A lone tyrosine, on a loop near the start of the chain, stands out in a binding site otherwise rich in arginines. It belongs to our target, a helix-turn-helix transcriptional regulator from Desulfovibrio, and our binder is an antibody Fv.

Target sequence: MNQTAETARSYTPPAGRKYLFTDDLVRITGIPATTWQKWRSLKKGPPYRKLGRRPAYDPVDVQKWDEAQKIVTE

Starting binder: VH: EVKLEESGGGLVQPGGSMKLSCVASRFTFSDYYMNWVRQSPEKGLEWVAQILSADDDYATHYAESVKGRFTISRDDSKSSVYLQMNNLRAEDTGIYYCTGDEFRNWGQGTLVTVSA VL: DIVMTQAAPSVPVTPGESVSISCRSSKSLLSSFGVNLLYWFLQRPGQSPQLLIYRASNRASGVPDRFSGSGSGTAFTLRISRVEAEDVGVYYCMQGLEPPLTFGAGTKLELK

A model of the two together, with the target as the first chain:
């Protein structure tokens, strides 16, 4: 069915890349790099993998994690 | 208070090389991204290069105008970031600033003049 | 590359009055997370740039509340209320959305 509301938020990597690195996420979200590092050490935040020694994030996983952060206030 | 202090600028002929240094104090340097930004009358403020933290394996990014000629590096044990500049051109003349995370802190700048 | 345009090269102001400085980008700076990656700097004569506003509307530490940022997408405004003599200098906008990070040409604030 139509997922326009859910796909309105997009975690698109720079052209030619499949994954997001921490600096991409800082730019997209405004959340500081040190917070992403802390979340990784606490096993929080989106799932990630290592490409070499760099944490790398699948855009789909980031989008799912983002949706999971919603807290219903009603 | 965070302090950044650049050094190493001066006069150099076209085609020459120069290495800039920036020493940081009063923060956990190894956790933060670092940038070089330059300023000239002709082009104004121009981002030059960025080096990420150890957590990001010190990945680097460069402006297209300097790619292949400039190399940014860092030594976390000395709280220092460097800019090696090779094959310098007149267009590289300007004041070079090092800046920290989200451009919150800037050094006073060091002047690089590329002139015959 | 994202082009940052500050249409006014200078803006005259009388001390005590308010002023607005405009900045436009060639591409929306609003991230999918709802954050505008737009930054404002002041460079006073003989000094290095100083961050005033980050992410469009947040004042940096130590910046007086008479400085405020607003706007979204491709159009942004820096407002300075009750201008003081120390506010003279050149104001730059910068986009932080994607490399290469790019600056506007600057708007000089001048006392009449």
């Amino acid at each position: 069915m139509n997922q326009t509301a859910e796909t309105a938020r997009s975690y698109t990597p720079p052209a030619g890349r499949k994954y997001l690195f921490t600096d991409d996420l800082v730019r997209i979200t405004g959340i500081p790099a040190t917070t992403w590092q802390k979340w990784r050490s606490l096993k929080k935040g989106p799932p990630y993998r290592k490409l070499g020694r760099r944490p790398a994030y699948d855009p789909v996983d980031v989008q799912k994690w983002d949706e999971a952060q919603k807290i219903v206030t009603e | 208070e965070v302090k950044l202090e650049e050094s190493g600028g001066g006069l150099v002929q076209p085609g020459g090389s120069m290495k800039l240094s920036c020493v940081a104090s009063r923060f956990t340097f190894s956790d933060y991204y670092m940038n070089w930004v330059r300023q000239s009358p002709e082009k104004g403020l121009e981002w030059v290069a960025q080096i990420l933290s150890a957590d990001d394996d010190y990945a680097t990014h460069y402006a297209e105008s300097v790619k292949g000629r400039f190399t940014i590096s860092r030594d976390d044990s000395k709280s220092s970031v460097y800019l090696q500049m090779n094959n310098l051109r007149a267009e590289d003349t300007g004041i070079y600033y090092c800046t920290g995370d989200e451009f919150r802190n800037w050094g006073q700048g060091t002047l690089v003049t590329v002139s015959a | 590359d994202i082009v940052m345009t500050q249409a006014a090269p200078s803006v005259p102001v009388t001390p005590g009055e308010s002023v607005s400085i405009s900045c436009r980008s060639s591409k929306s700076l609003l991230s999918s997370f709802g954050v505008n990656l737009l930054y404002w700097f002041l460079q006073r004569p003989g000094q290095s740039p100083q961050l005033l506003i980050y992410r469009a509307s947040n004042r940096a530490s130590g910046v007086p509340d008479r400085f405020s940022g607003s706007g979204s997408g491709t159009a942004f405004t820096l407002r300075i209320s009750r201008v003081e003599a120390e506010d003279v200098g050149v104001y730059y906008c910068m986009q932080g959305l994607e490399p290469p990070l790019t600056f506007g040409a600057g708007t000089k604030l001048e006392l009449k």

Heavy-chain residues carry the prefix H:, light-chain residues L:, and target residues none; numbering runs sequentially along each chain. Every structure and every effect on binding here is computed, with nothing measured.

At the outset, CDR-L1 lies against that tyrosine, Y11, and against I28 and T29. CDR-L3 reaches R27, CDR-H1 meets D23, A33 and T34, and the aspartates of CDR-H2 pair with R40, R53 and R54. We compare each mutant with the incumbent, the best design so far.

In CDR-L1, L:F33 rests against R9, Y11, I28, T29 and D66, and its backbone hydrogen-bonds to R9. What verdict would you give L:F33E for binding the target?

Prediction: Strongly unfavourable; binding goes far down. The mutant cannot be placed reliably on the target. Charge is the likely trouble, since glutamate brings a carboxylate close to the acidic D66 and into partly nonpolar surroundings.

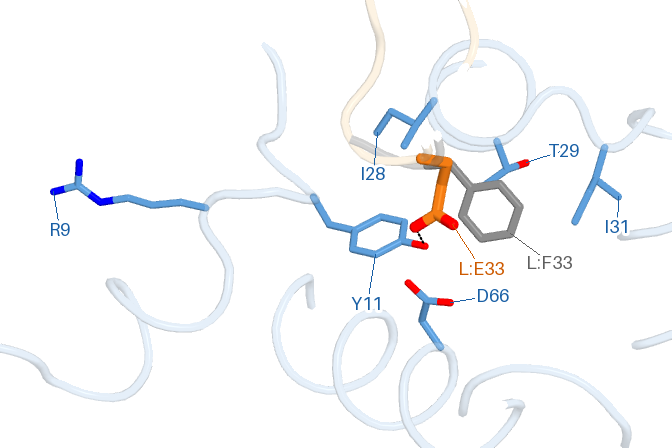
L:F33E near R9, Y11, I28, T29 and D66, with the old side chain gray, the new one orange and target residues blue. The close-ups each come from a single predicted structure, whose polar contacts are dashed; the text counts only contacts that most of the models share.

L:G96, in CDR-L3, only grazes R27. Is L:G96D worth synthesizing if your goal is tighter binding?

Prediction: No, it probably binds far worse. No dependable complex emerges, although an aspartate near an arginine sounds attractive. So faint an original contact explains little; perhaps a carboxylate here is poorly solvated or disturbs the loop.

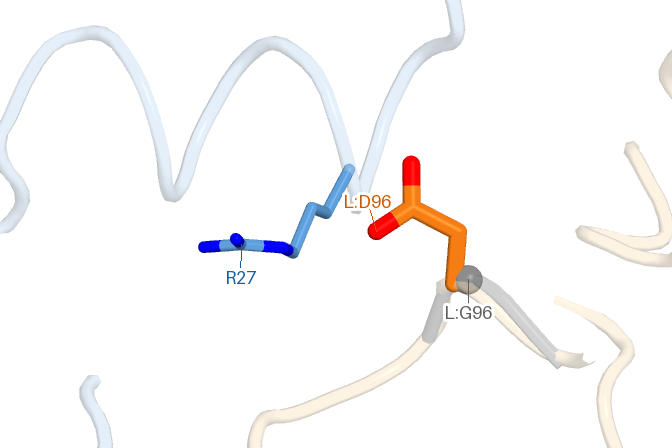
L:G96D and R27, with the mutant laid onto the incumbent's pose.

H:L52, in CDR-H2, leans on D23. How would you evaluate the effect of H:L52S on affinity?

Prediction: No discernible effect. Serine keeps no steady contact, and H:Y33 also leaves D23. Elsewhere, H:S53 and the H:D31 backbone gain hydrogen bonds to Q37, L:S31 shifts its bond from the backbone of I28 to that of T29, and L:S32 loses its bond to S10. Gains and losses may simply cancel.

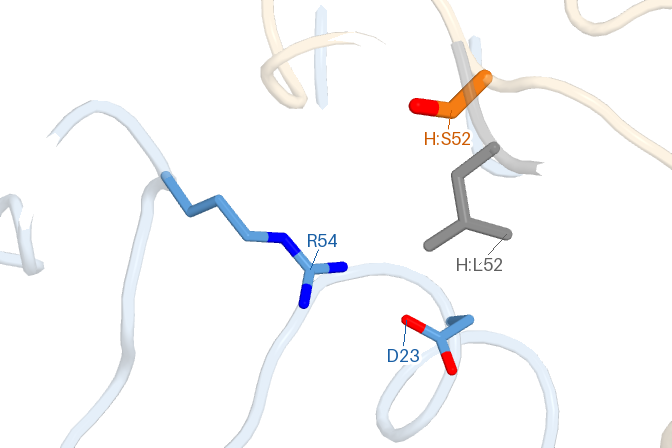
H:L52S with D23 and R54.

Further along CDR-H2, H:D57 lies against R53 and R54 and forms a salt bridge with R53. What is your verdict on H:D57Y?

Prediction: Unfavourable; binding goes down. The mutant's position on the target is uncertain. Tyrosine can stack against arginine, but it cannot supply the opposite charge, which is probably what this basic patch rewards.

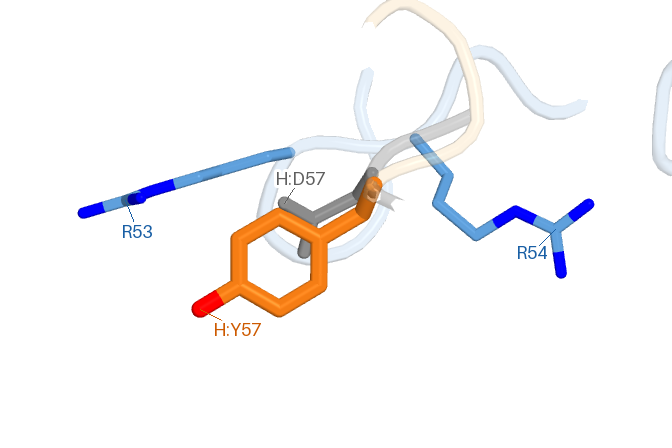
H:D57Y with R53 and R54.

Return to L:G96 and its glancing contact with R27. Would you synthesize L:G96Y in search of tighter binding?

Prediction: Probably not; binding looks unchanged. The tyrosine merely brushes V26 and R27. Since so large a ring is tolerated, the aspartate's problem was more plausibly its charge than its size.

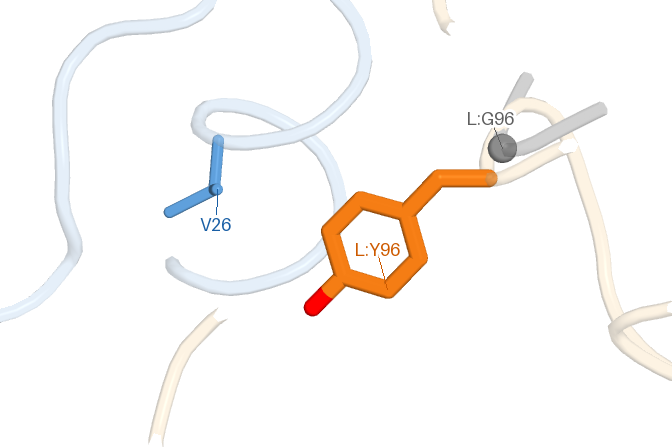
L:G96Y with V26.

Now take L:S32T, L:F33Q and L:G96S together. L:S32 touches S10 and hydrogen-bonds to its backbone, L:F33 lies among R9, Y11, I28, T29 and D66, and L:G96 skims R27. What happens to affinity?

Prediction: Affinity increases, and this mutant becomes the incumbent. L:T32 nestles against S10, Y11 and I28, hydrogen-bonding to Y11 and, through both side chain and backbone, to the I28 backbone. L:Q33 hydrogen-bonds to Y11 and D66 and touches T29 and I31, while L:S96 still only skims R27. L:S31 moves from I28 to T29, H:S53 bonds to Q37, and L:R55 loses its packing against G30.

The polar network is a plausible cause: unlike glutamate, glutamine can donate a hydrogen bond to D66. Because the substitutions arrive together, however, none can claim the credit alone.

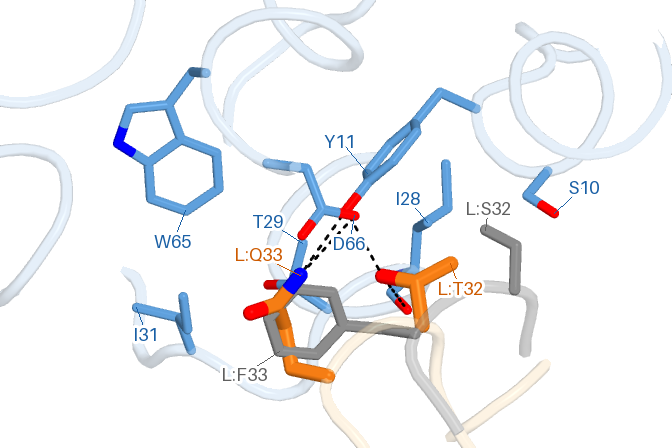
L:S32T and L:F33Q with S10, Y11, I28, T29, I31, W65 and D66.

The new L:T32 sits against S10, Y11 and I28, hydrogen-bonded to the last two. What verdict does L:T32R deserve?

Prediction: Strongly unfavourable; binding falls sharply. The mutant finds no convincing binding mode. Arginine is probably too long for a place where a short hydroxyl side chain reaches the target's backbone, and nearby R9 may repel it.

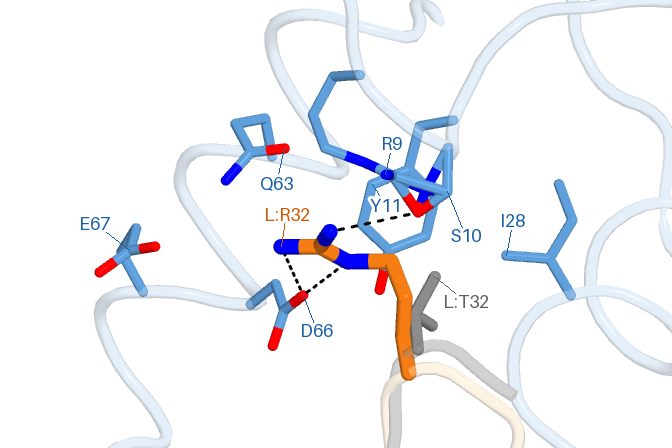
L:T32R with R9, S10, Y11, I28, Q63, D66 and E67.

Next door, L:S31 touches T29 and hydrogen-bonds to its backbone. Is L:S31G worth making for tighter binding?

Prediction: Probably not; binding looks about the same. Glycine makes only fleeting contact with A8, R9 and I28, while L:T32 gains packing against R9 and H:S53 loses its bond to Q37. The serine's hydrogen bond appears dispensable, or at least easily compensated.

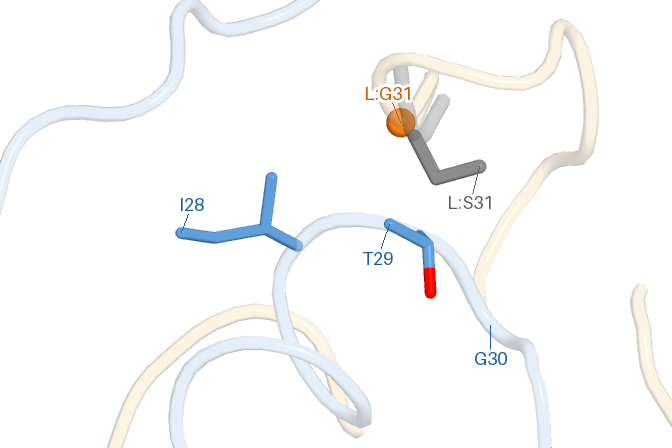
L:S31G with I28, T29 and G30.

Consider L:T32 again, tucked against S10 and bonded to Y11 and I28. How does L:T32L affect affinity?

Prediction: Affinity decreases greatly. Again there is no trustworthy complex. Leucine is uncharged, so repulsion cannot be the common explanation. Both it and arginine are larger than threonine and lack its hydroxyl, which suggests a tight, polar niche.

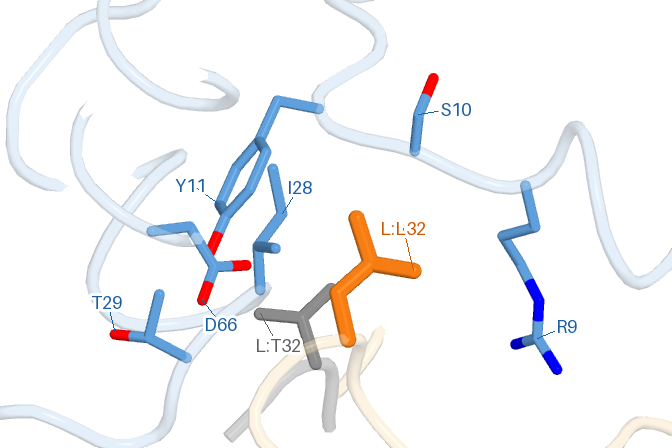
L:T32L with R9, S10, Y11, I28, T29 and D66.

In CDR-H1, the H:D31 backbone hydrogen-bonds to Q37 and H:Y33 lies against D23 and A33; in CDR-L1, L:S31 bonds to the T29 backbone. What is your verdict on H:D31L, H:Y33W and L:S31M combined?

Prediction: Strongly unfavourable; binding drops a long way. The model cannot settle on an arrangement. Added bulk may crowd either the H:Y33 or the L:S31 contact, but this mutant cannot tell us which substitution is responsible.

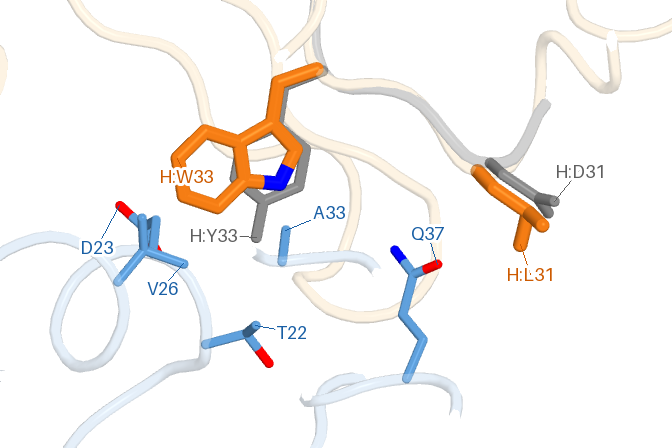
H:D31L and H:Y33W with T22, D23, V26, A33 and Q37, the mutant laid onto the incumbent's pose.

L:L97, in CDR-L3, is only just in contact with R27. If you want tighter binding, should you synthesize L:L97R?

Prediction: Yes, it is likely worth it, and it becomes the incumbent. The arginine no more than brushes R27 and I28, so the contacts do not explain the gain. Like charges might have argued against it; an indirect effect on the loop is one possibility.

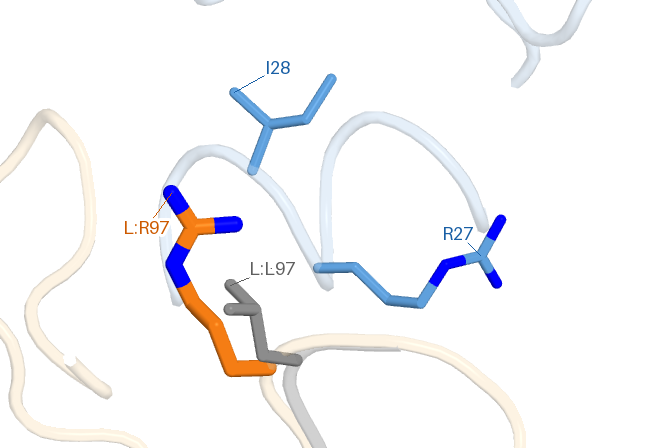
L:L97R with R27 and I28.

L:S31 still rests on T29, bonded to its backbone. What does L:S31Q do to affinity?

Prediction: Affinity decreases greatly. Yet the glutamine hydrogen-bonds to the R27 backbone and lies against R27, I28 and T29. A wider reach need not mean a better fit. With glycine tolerated here, a reasonable inference is that the longer side chain hinders the close seating of CDR-L1.

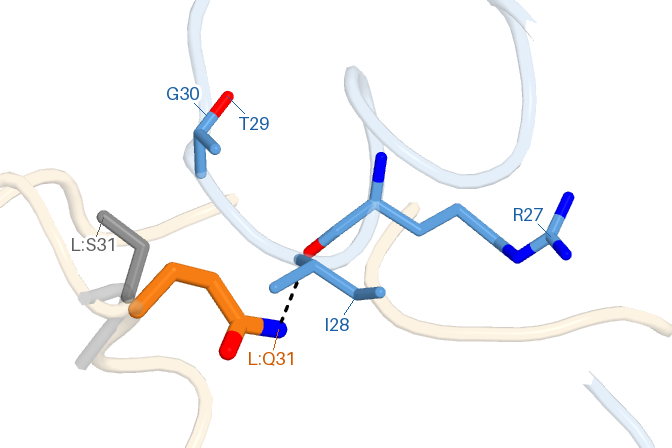
L:S31Q with R27, I28, T29 and G30.

L:L37, also in CDR-L1, presses against R27 and G30. How would you judge L:L37I?

Prediction: Neutral; binding is flat. Isoleucine keeps the same partners, and L:R97 picks up a hydrogen bond to the R27 backbone without evident benefit. Either aliphatic shape seems to cover this surface adequately, and the leucine stays.

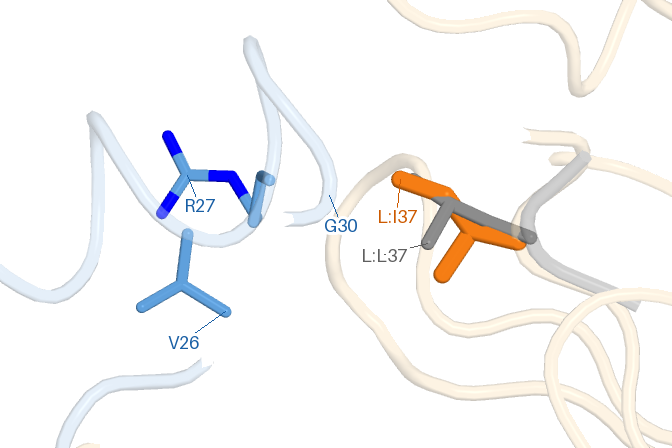
L:L37I with V26, R27 and G30.

In the present incumbent, H:D31 lies at the fringe, just reaching T34 and Q37. Is H:D31W worth synthesizing for a tighter binder?

Prediction: Probably not; binding looks unchanged. Tryptophan touches the same residues just as lightly. The side chain here likely faces mostly solvent, where neither losing a charge nor adding a large ring matters much.

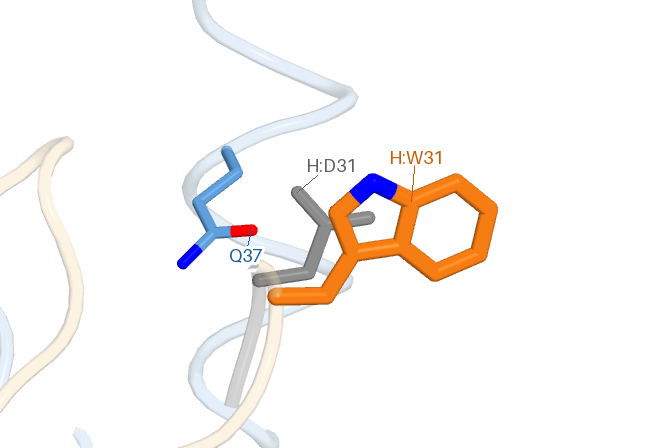
H:D31W with Q37.

L:P99, in CDR-L3, sits against R27. How do you evaluate the effect of L:P99L on affinity?

Prediction: Affinity increases, and this mutant takes over as the incumbent. Leucine has the same partner, R27, so no new contact accounts for the gain. It may fit the arginine's aliphatic stem better, or removing proline may let the loop relax.

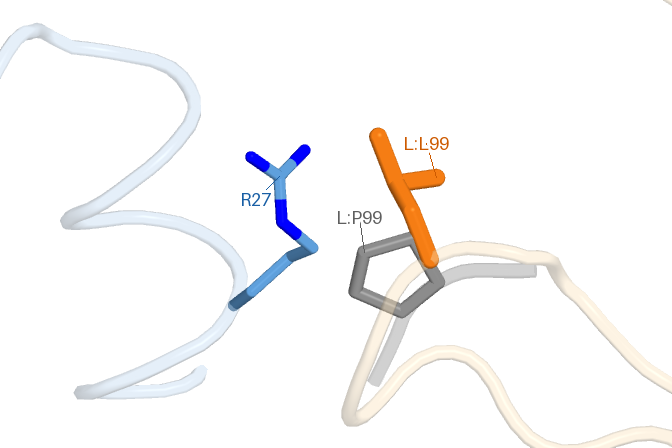
L:P99L with R27.

L:S31 continues to touch T29 and hydrogen-bond to its backbone. What verdict would you give L:S31D?

Prediction: Strongly unfavourable; binding goes far down. No credible complex is found. Aspartate is larger than serine and probably sets a negative charge near backbone carbonyls, to which it cannot donate a hydrogen bond. Alongside glycine and glutamine, this points to a position with little spare room.

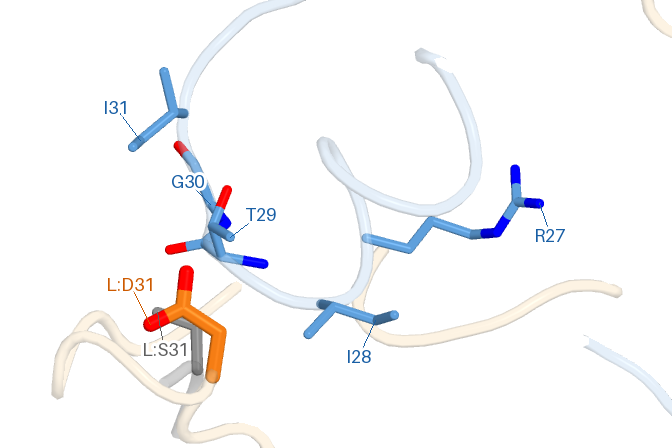
L:S31D with R27, I28, T29, G30 and I31, the mutant laid onto the incumbent's pose.

The best design overall therefore carries L:S32T, L:F33Q, L:G96S, L:L97R and L:P99L, with the heavy chain unchanged. It is predicted to bind far better than the starting antibody, and its interface is modelled with confidence.

Final binder: VH: EVKLEESGGGLVQPGGSMKLSCVASRFTFSDYYMNWVRQSPEKGLEWVAQILSADDDYATHYAESVKGRFTISRDDSKSSVYLQMNNLRAEDTGIYYCTGDEFRNWGQGTLVTVSA VL: DIVMTQAAPSVPVTPGESVSISCRSSKSLLSTQGVNLLYWFLQRPGQSPQLLIYRASNRASGVPDRFSGSGSGTAFTLRISRVEAEDVGVYYCMQSRELPLTFGAGTKLELK

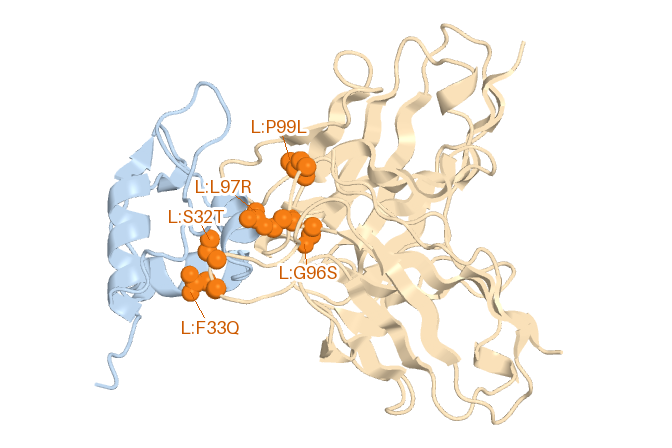
The final complex, with the target pale blue, the binder pale orange and the side chains that differ from the start as orange spheres.

What, then, does this target want? Around Y11, I28, T29 and D66, the predictions favour a compact, neutral, hydrogen-bonding CDR-L1: serine or glycine at L:31, and threonine at L:32 paired with glutamine at L:33. Against R27 they favour aliphatic side chains, leucine at L:99 and leucine or isoleucine at L:37, along with arginine at L:97 for reasons that remain unclear.

On the heavy chain, they favour keeping H:D57 opposite R53. H:D55 and H:D56 form salt bridges with R40 and R54, and H:Y32 and H:Y33 cover T34, A33 and D23, though none of these was tested alone. H:31 and H:52 appear more forgiving.

The predictions argue against larger side chains at L:31 and L:32, and against acids at L:31, L:33 and L:96. Arginine-rich as this site is, the modelled complexes welcome a carboxylate only where it can pair properly with a positive partner.